Questions and answers on a minibinder for CheW

The target is the CheW protein from Saprospira, possibly a single domain of it.

Target sequence: MPKEENQQAYISLDELQQAAQEERKKMTDTTKGPQIQLVSFELGETTYALPISAAKEVLPCPPMAKIPKAQAHIQGVVNVRGEILAAINIFNLLDQKIGAEQKADFFLVLQQKDKKQGLLIPKLPETLKVNLQDLQKADGLFQNNPYIKALFQSPKGIAVLLDIDKI

Starting binder sequence: PFLDEEEEKLYEEMFEKLAEQMSDLIEGFSDLSEEDIKYFQKEFRRYQEDYIRRYFFGYPERYTFDEDGNLVRRR

Predicted structure:
Amino acid sequence: MPKEENQQAYISLDELQQAAQEERKKMTDTTKGPQIQLVSFELGETTYALPISAAKEVLPCPPMAKIPKAQAHIQGVVNVRGEILAAINIFNLLDQKIGAEQKADFFLVLQQKDKKQGLLIPKLPETLKVNLQDLQKADGLFQNNPYIKALFQSPKGIAVLLDIDKI
Amino acid sequence: PFLDEEEEKLYEEMFEKLAEQMSDLIEGFSDLSEEDIKYFQKEFRRYQEDYIRRYFFGYPERYTFDEDGNLVRRR
């Protein structure tokens, strides 16, 4: 039962959940449906996550050079083994306003086709598995935010699944 | 700085690659003046020296994800 593997990170929430529902119909009378592996980290009191396929590596945050007049969500650039990557401030990205610089001890390099960037995170991330059926549309504070693909319940509370295609 | 001749040659090659990548990045910021670009290039050289130091004295610890989703230390 092969699937289109090279576009996993670009599938909408509706498409993911439709595929999960079709998988459940095939499993009839079983305990659970398909799962997705996520990489999670905390920023403030909120847990954020992204598909593990979108996370290339994590390292201690390298020295960062600031770019004059950069957009608010771009805190600077770092050098990772000879590649220059934009360092993304998730707080500023999600608030869409100029904010304070994010203190981050680690840098999560994203696996993206045409972008060289990574996320500033405070600690080494964790991984977790989530049933696709448990992903929920964003509502409340996160409604209509283009960078948010879904919400889900994590061991630490409500968590936010980022839409890395939009970052 | 104590780079020998071959190390300086490697440094210059790394500098060219990094400068090209920086130019690509800067093109996304259409309102940068020549003065802004000069300032960034000057600061960028300092970070290139940090990169070269890491290359010759060891990279910092890094982590990747294995087939099972575990975070694994790499070099």

Both the structures and the outcomes described here are computed from modelled interfaces; none of them has been measured in an experiment.

Is the interaction with the target likely to be reinforced by D36W, D50W, G69P and L71W, made together on the starting binder? No, it is likely undermined, by the prediction. Positions 36 and 50 lie in the binder's helix 2, and 69 and 71 in its second strand. The changes swap two acids and a leucine for bulky tryptophans and a flexible glycine for rigid proline. Neither the starting binder nor this variant has a reliably modelled placement on the target, so contacts cannot explain the decline or say which change matters. The starting binder stays the reference.

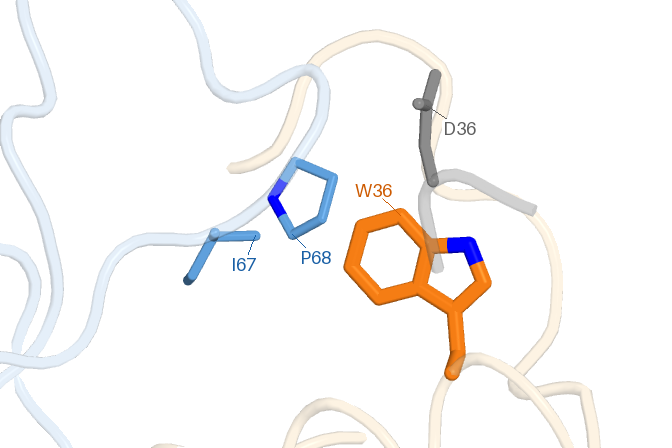
Close-up of D36W, with the old side chain gray, the new one orange and target residues I67 and P68 blue, the old binder being laid onto the new pose. Dashes in these pictures mark polar contacts in a single prediction; the discussion ignores those that don't recur across predictions.

I'm tempted to drop the variant with F29L, E43D, Y47K and Q48N from the panel. Would that mean missing a better binder? Yes, keep it; it is predicted to bind better. L29, in helix 1, now lies against target residue I74, and its backbone hydrogen-bonds to the backbone of the target's Q71. In helix 2, N48 only grazes the target's P63, while D43 and K47 make no lasting contact. A leucine against an isoleucine is a sound apolar match, which may help, but the four changes came together and the old placement is uncertain, so none earns the credit alone. All four carry forward in the new reference.

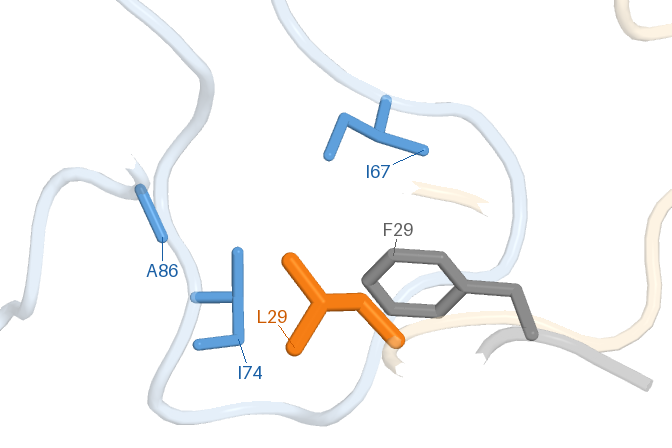
Close-up of F29L, with target residues I67, I74 and A86 drawn and the old binder laid onto the new pose.

Could you give me your best estimate of whether L32N with Y51F strengthens, weakens or preserves binding to the target? It weakens binding, by this computed estimate. In the reference, L32, in the loop between the helices, rests on the target's P68, and Y51, in helix 2, covers P62 and P63. The variant has no dependable placement, so its new contacts cannot be read. Asparagine is more polar than leucine and may suit a proline surface less well, but the pair does not show which change costs more. The reference is unchanged.

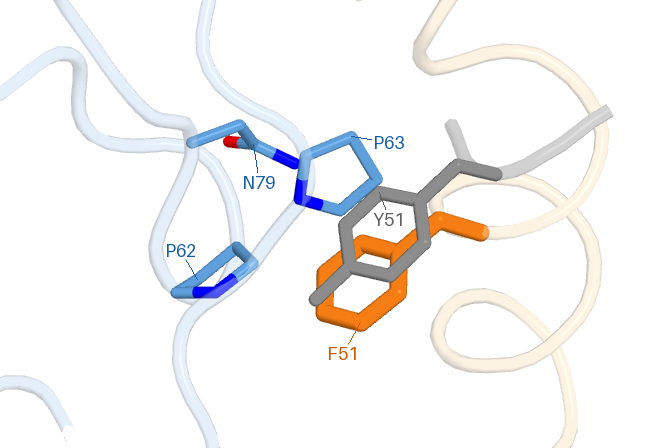
Close-up of Y51F, with target residues P62, P63 and N79 drawn.

Is the interaction with the target likely to be reinforced by F40A and F65V together? No, it is likely undermined, and by a large margin in the prediction. F40, in the reference's helix 2, spans target residues A65, K66, I67, P68 and V77. F65, in the first strand, sits among the target's V39, I52, A55, V58 and T127. Both changes shrink a large aromatic side chain, and the model no longer settles on a placement. Lost apolar bulk is a plausible reason, though the two positions cannot be separated here. The reference keeps both phenylalanines.

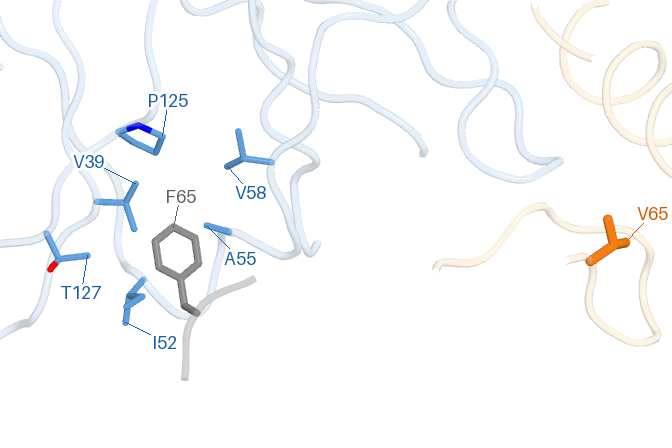
Close-up of F65V, with target residues V39, I52, A55, V58, P125 and T127 drawn and the variant laid onto the earlier design's pose.

I'm tempted to drop the variant with L25F and R62Y from the panel. Would that mean missing a better binder? No, it is predicted to bind about the same. In helix 1, L25 touches the target's I84, L85 and A86; F25 keeps I84 and A86 but trades L85 for V77. In the first strand, R62 sets its positive charge near the target's R81, whereas Y62 lies against E57, L59 and R81. M22 also gains contact with V77. Against that, Q21 loses its contact with I84 and its side-chain hydrogen bonds to the backbone of G82 and I84, which may offset the gains. Neither change is carried forward.

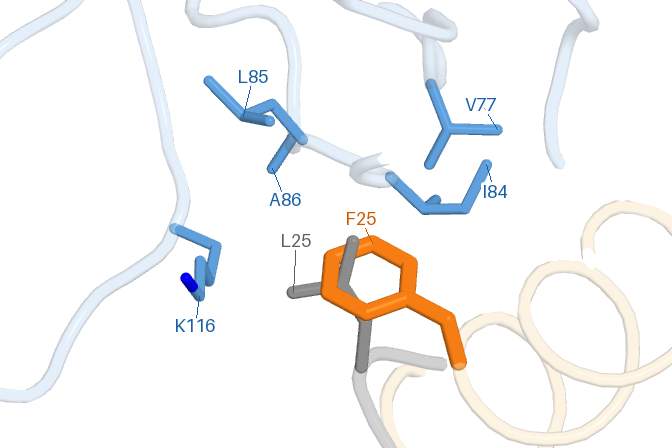
Close-up of L25F, with target residues V77, I84, L85, A86 and K116 drawn.

Could you give me your best estimate of whether F44H strengthens, weakens or preserves binding to the target? It weakens binding, by this computed estimate. F44, in helix 2, rests against the target's A65 and I84 in the reference. With histidine there, no trustworthy placement emerges. As this is the only change, the predicted loss belongs to it. Histidine is still aromatic but smaller and more polar, so it probably suits these two apolar neighbors less well. F44 stays in the reference.

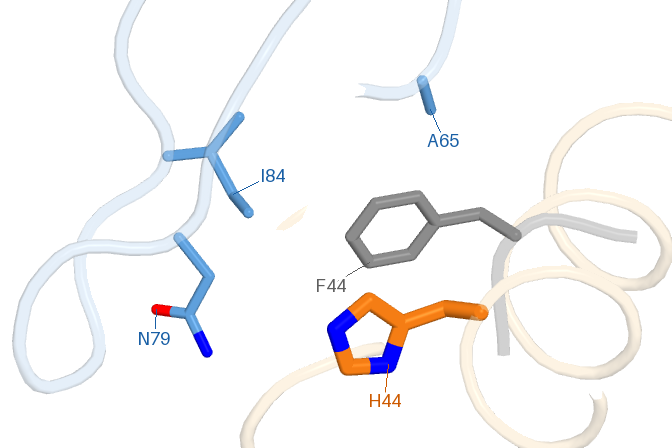
Close-up of F44H, with target residues A65, N79 and I84 drawn and the variant laid onto the earlier design's pose.

Is the interaction with the target likely to be reinforced by F2P, L32Y, P60L and R62H together? No, it is likely undermined, by the prediction. In the reference, F2 near the start of the chain has no lasting contact, L32 rests on the target's P68, loop residue P60 only brushes L59, and R62 holds its charge close to the target's R81. The variant's placement is unreliable, so what the new side chains do is unknown. With four changes at once and so little contact lost for certain, the contacts do not explain the decline. The reference stands.

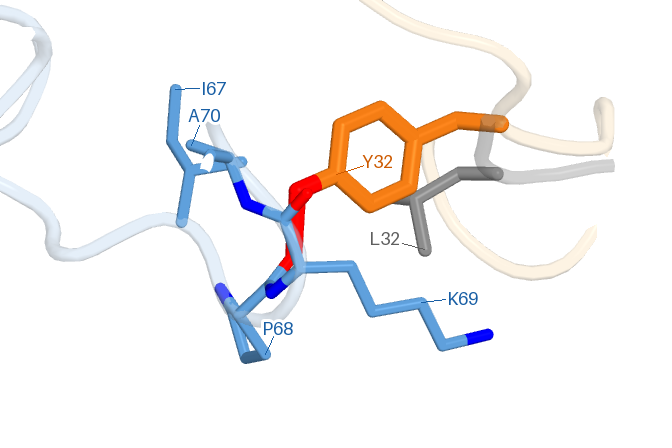
Close-up of L32Y, with target residues I67, P68, K69 and A70 drawn.

I'm tempted to drop the variant with Q21L and F65S from the panel. Would that mean missing a better binder? No, drop it; predicted binding declines sharply. Q21, in helix 1, hydrogen-bonds through its side chain to the backbone of the target's G82 and I84, and also lies against I84. Leucine cannot make such hydrogen bonds. F65 fills the apolar group of V39, I52, A55 and V58, beside T127, where serine is small and polar. Both losses may contribute, but they are not separated, and no clear placement remains. The reference keeps Q21 and F65.

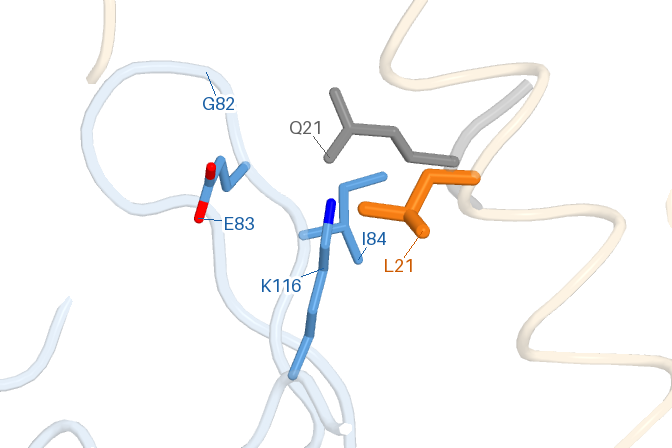
Close-up of Q21L, with target residues G82, E83, I84 and K116 drawn.

Could you give me your best estimate of whether L32E, Y51V, Y55S and E61W together strengthen, weaken or preserve binding to the target? They preserve it, by this computed estimate. E32 no longer touches the target's P68, and V51 keeps P63 but gives up P62. S55, in helix 2, now grazes P63 and N79, and W61, in a loop, brushes L59 and P60 just as E61 did. Elsewhere M14 reaches G82 and L25 reaches I67, while L25 loses A86, L29 loses I74 and Q21 loses its hydrogen bond to the backbone of G82. Gains and losses may roughly cancel. None of the four changes is kept.

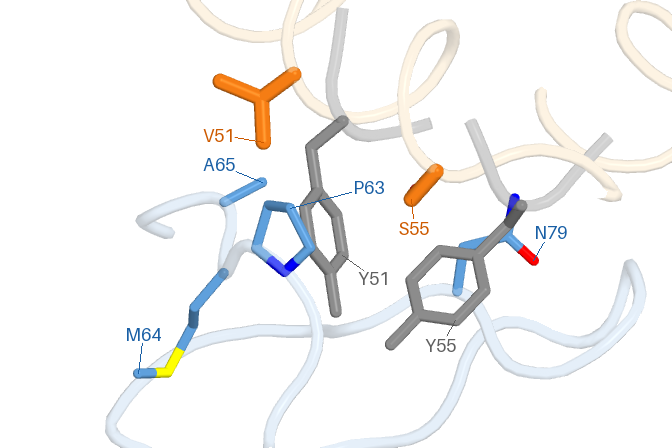
Close-up of Y51V and Y55S, with target residues P63, M64, A65 and N79 drawn and the old binder laid onto the new pose.

Is the interaction with the target likely to be reinforced by F40V and R62Y together? Yes, it is likely reinforced, by the prediction. V40 keeps only P68 of the five target residues F40 touched. Y62 replaces a positive charge near the target's R81 with an aromatic ring against E57, L59 and R81. M22 gains V77, and S30 loses A70. Relief of the like charges may help, but R62Y brought no clear gain alongside L25F, so the credit stays with the pair. V40 and Y62 both enter the new reference.

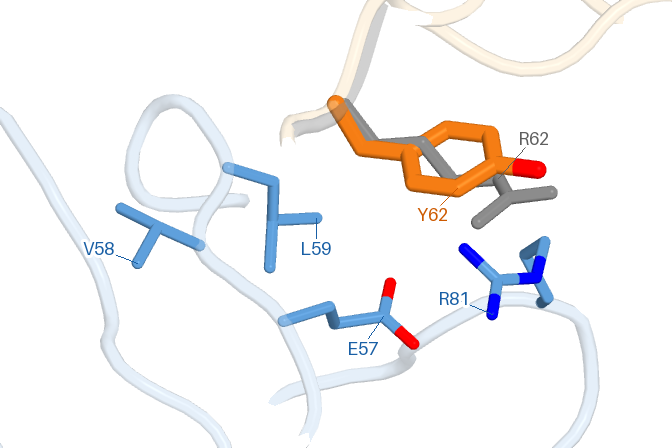
Close-up of R62Y, with target residues E57, V58, L59 and R81 drawn.

I'm tempted to drop the variant with L25F, I52V, Y59E and E61P from the panel. Would that mean missing a better binder? No, it is predicted to bind about the same. F25 keeps the target's I84, L85 and A86 and adds V77. V52, in helix 2, loses a faint touch on N79. In the loop before the first strand, E59 still lies against R81, as Y59 did, and P61 rests more firmly on P60. Meanwhile Q21 loses its contact with I84 and its hydrogen bond to that residue's backbone, and Y62 loses R81. These shifts may balance out. The reference is unchanged.

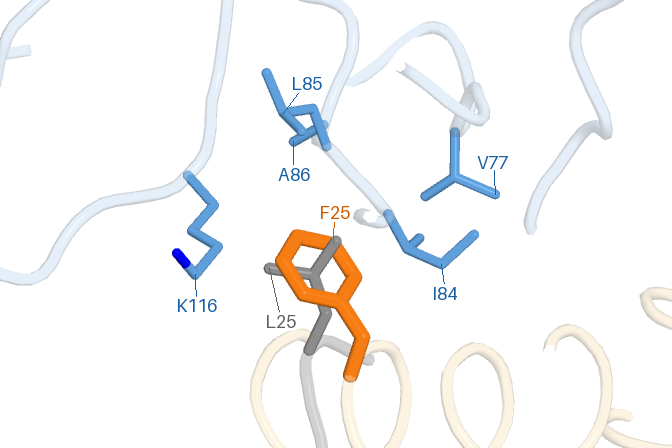
Close-up of L25F in this variant, with target residues V77, I84, L85, A86 and K116 drawn.

Could you give me your best estimate of whether I26S strengthens, weakens or preserves binding to the target? It weakens binding, by this computed estimate. I26, in helix 1, rests against the target's I67, one apolar side chain on another. Serine is smaller and polar, which probably makes it a poor partner for that isoleucine, and the variant has no dependable placement. No other change is present to share the blame. I26 remains in the reference.

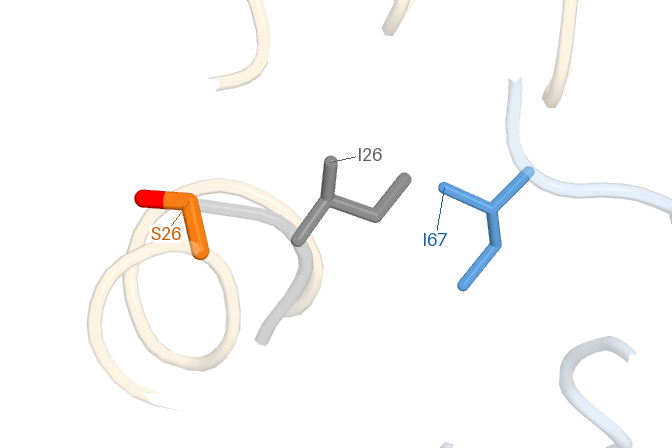
Close-up of I26S, with target residue I67 drawn.

Is the interaction with the target likely to be reinforced by N48V and F65I together? No, it is likely undermined, by the prediction. N48, in helix 2, lies against the target's P63, and F65 in the first strand touches V39, I52, A55 and T127. Isoleucine is apolar but lacks the aromatic ring, so it may fill that site less well. The share owed to N48V is unknown, and the modelled placement is again unreliable. Both original residues stay.

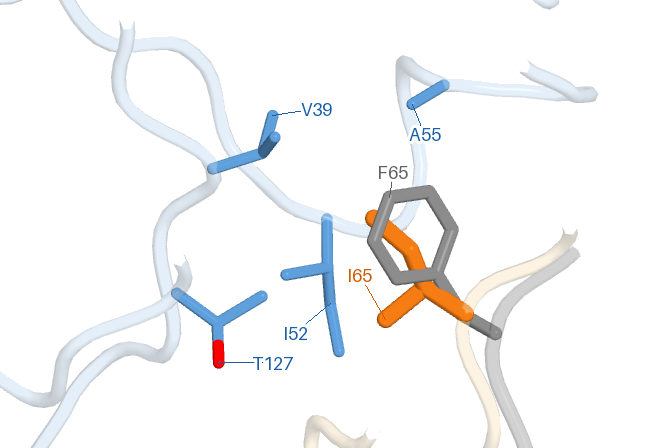
Close-up of F65I, with target residues V39, I52, A55 and T127 drawn.

I'm tempted to drop the variant with M22I from the panel. Would that mean missing a better binder? Yes, keep it; it is predicted to bind far better. M22, in helix 1, touches the target's V77 and I84, while I22 touches only I84. Elsewhere, the side chain of N48 gains a hydrogen bond to the backbone of P63, and L32 lets go of P68. This is a single change, so the gain is its own, yet the contacts do not account for its size. I22 joins the reference.

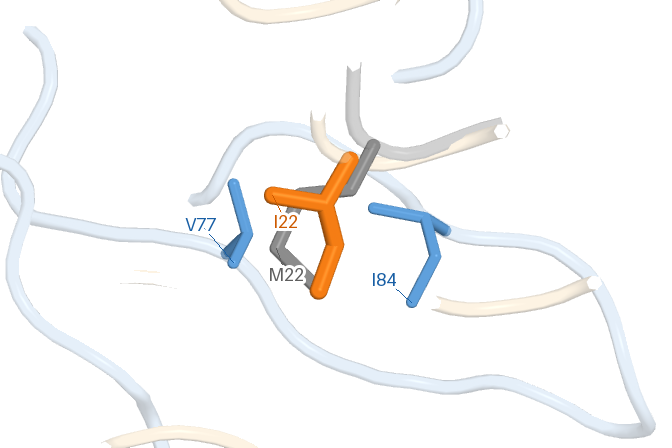
Close-up of M22I, with target residues V77 and I84 drawn.

Could you give me your best estimate of whether D36E with G69Y strengthens, weakens or preserves binding to the target? It weakens binding, by this computed estimate. E36, in helix 2, keeps the salt bridge to the target's K69. Y69, in the second strand, keeps its backbone hydrogen bond to T127 and adds contact with Q37 and I52, and L32 regains P68. But the side-chain hydrogen bonds from K47 and N48 to the backbone of M64 and P63 disappear, as does the one from D68's backbone to Q37. Those losses may outweigh the added surface. The reference keeps D36 and G69.

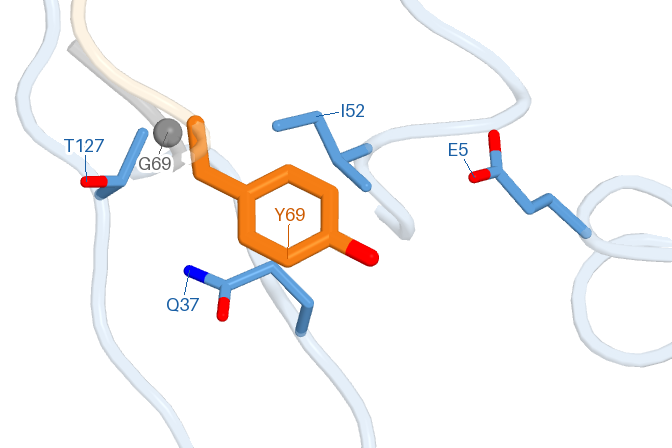
Close-up of G69Y, with target residues E5, Q37, I52 and T127 drawn.

Which binder is the overall best? It is the reference that gained I22, which also carries L29, V40, D43, K47, N48 and Y62. It is predicted to bind far better than the starting binder, and its modelled placement is now a confident one.

Final binder sequence: PFLDEEEEKLYEEMFEKLAEQISDLIEGLSDLSEEDIKYVQKDFRRKNEDYIRRYFFGYPEYYTFDEDGNLVRRR

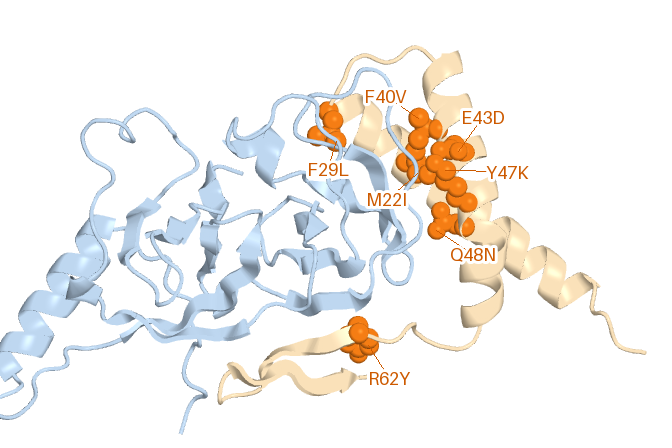
The whole final complex, with the target pale blue, the binder pale orange and the side chains that differ from the start shown as orange spheres.

So what does this target want from a binder? The predictions favor an apolar face on helix 1, with I22, L25, I26 and L29 meeting the target's I84, L85, A86, I67 and I74. Isoleucine is clearly preferred to methionine at 22, and serine at 26 is costly. Leucine and phenylalanine look interchangeable at 25, though only in mixed variants. On helix 2, F44 should stay large and apolar, since histidine alone weakens the prediction.

Position 65 appears to need phenylalanine for the pocket around V39, I52 and A55: valine, serine and isoleucine all appear in weakened variants, though never alone. An aromatic at 62 seems better than a positive charge beside the target's R81, without proof that it acts alone. An acid at 36 can pair with K69, and Q21 offers hydrogen bonds to the backbone of G82 and I84, although variants that lose some of these can hold level.

Positions 32 and 51 look more forgiving, with mixed results in combination. The things to avoid are polar side chains at 26 and 44, a trimmed side chain at 65 and, more tentatively, replacing G69, since both proline and tyrosine there came in weakened combinations.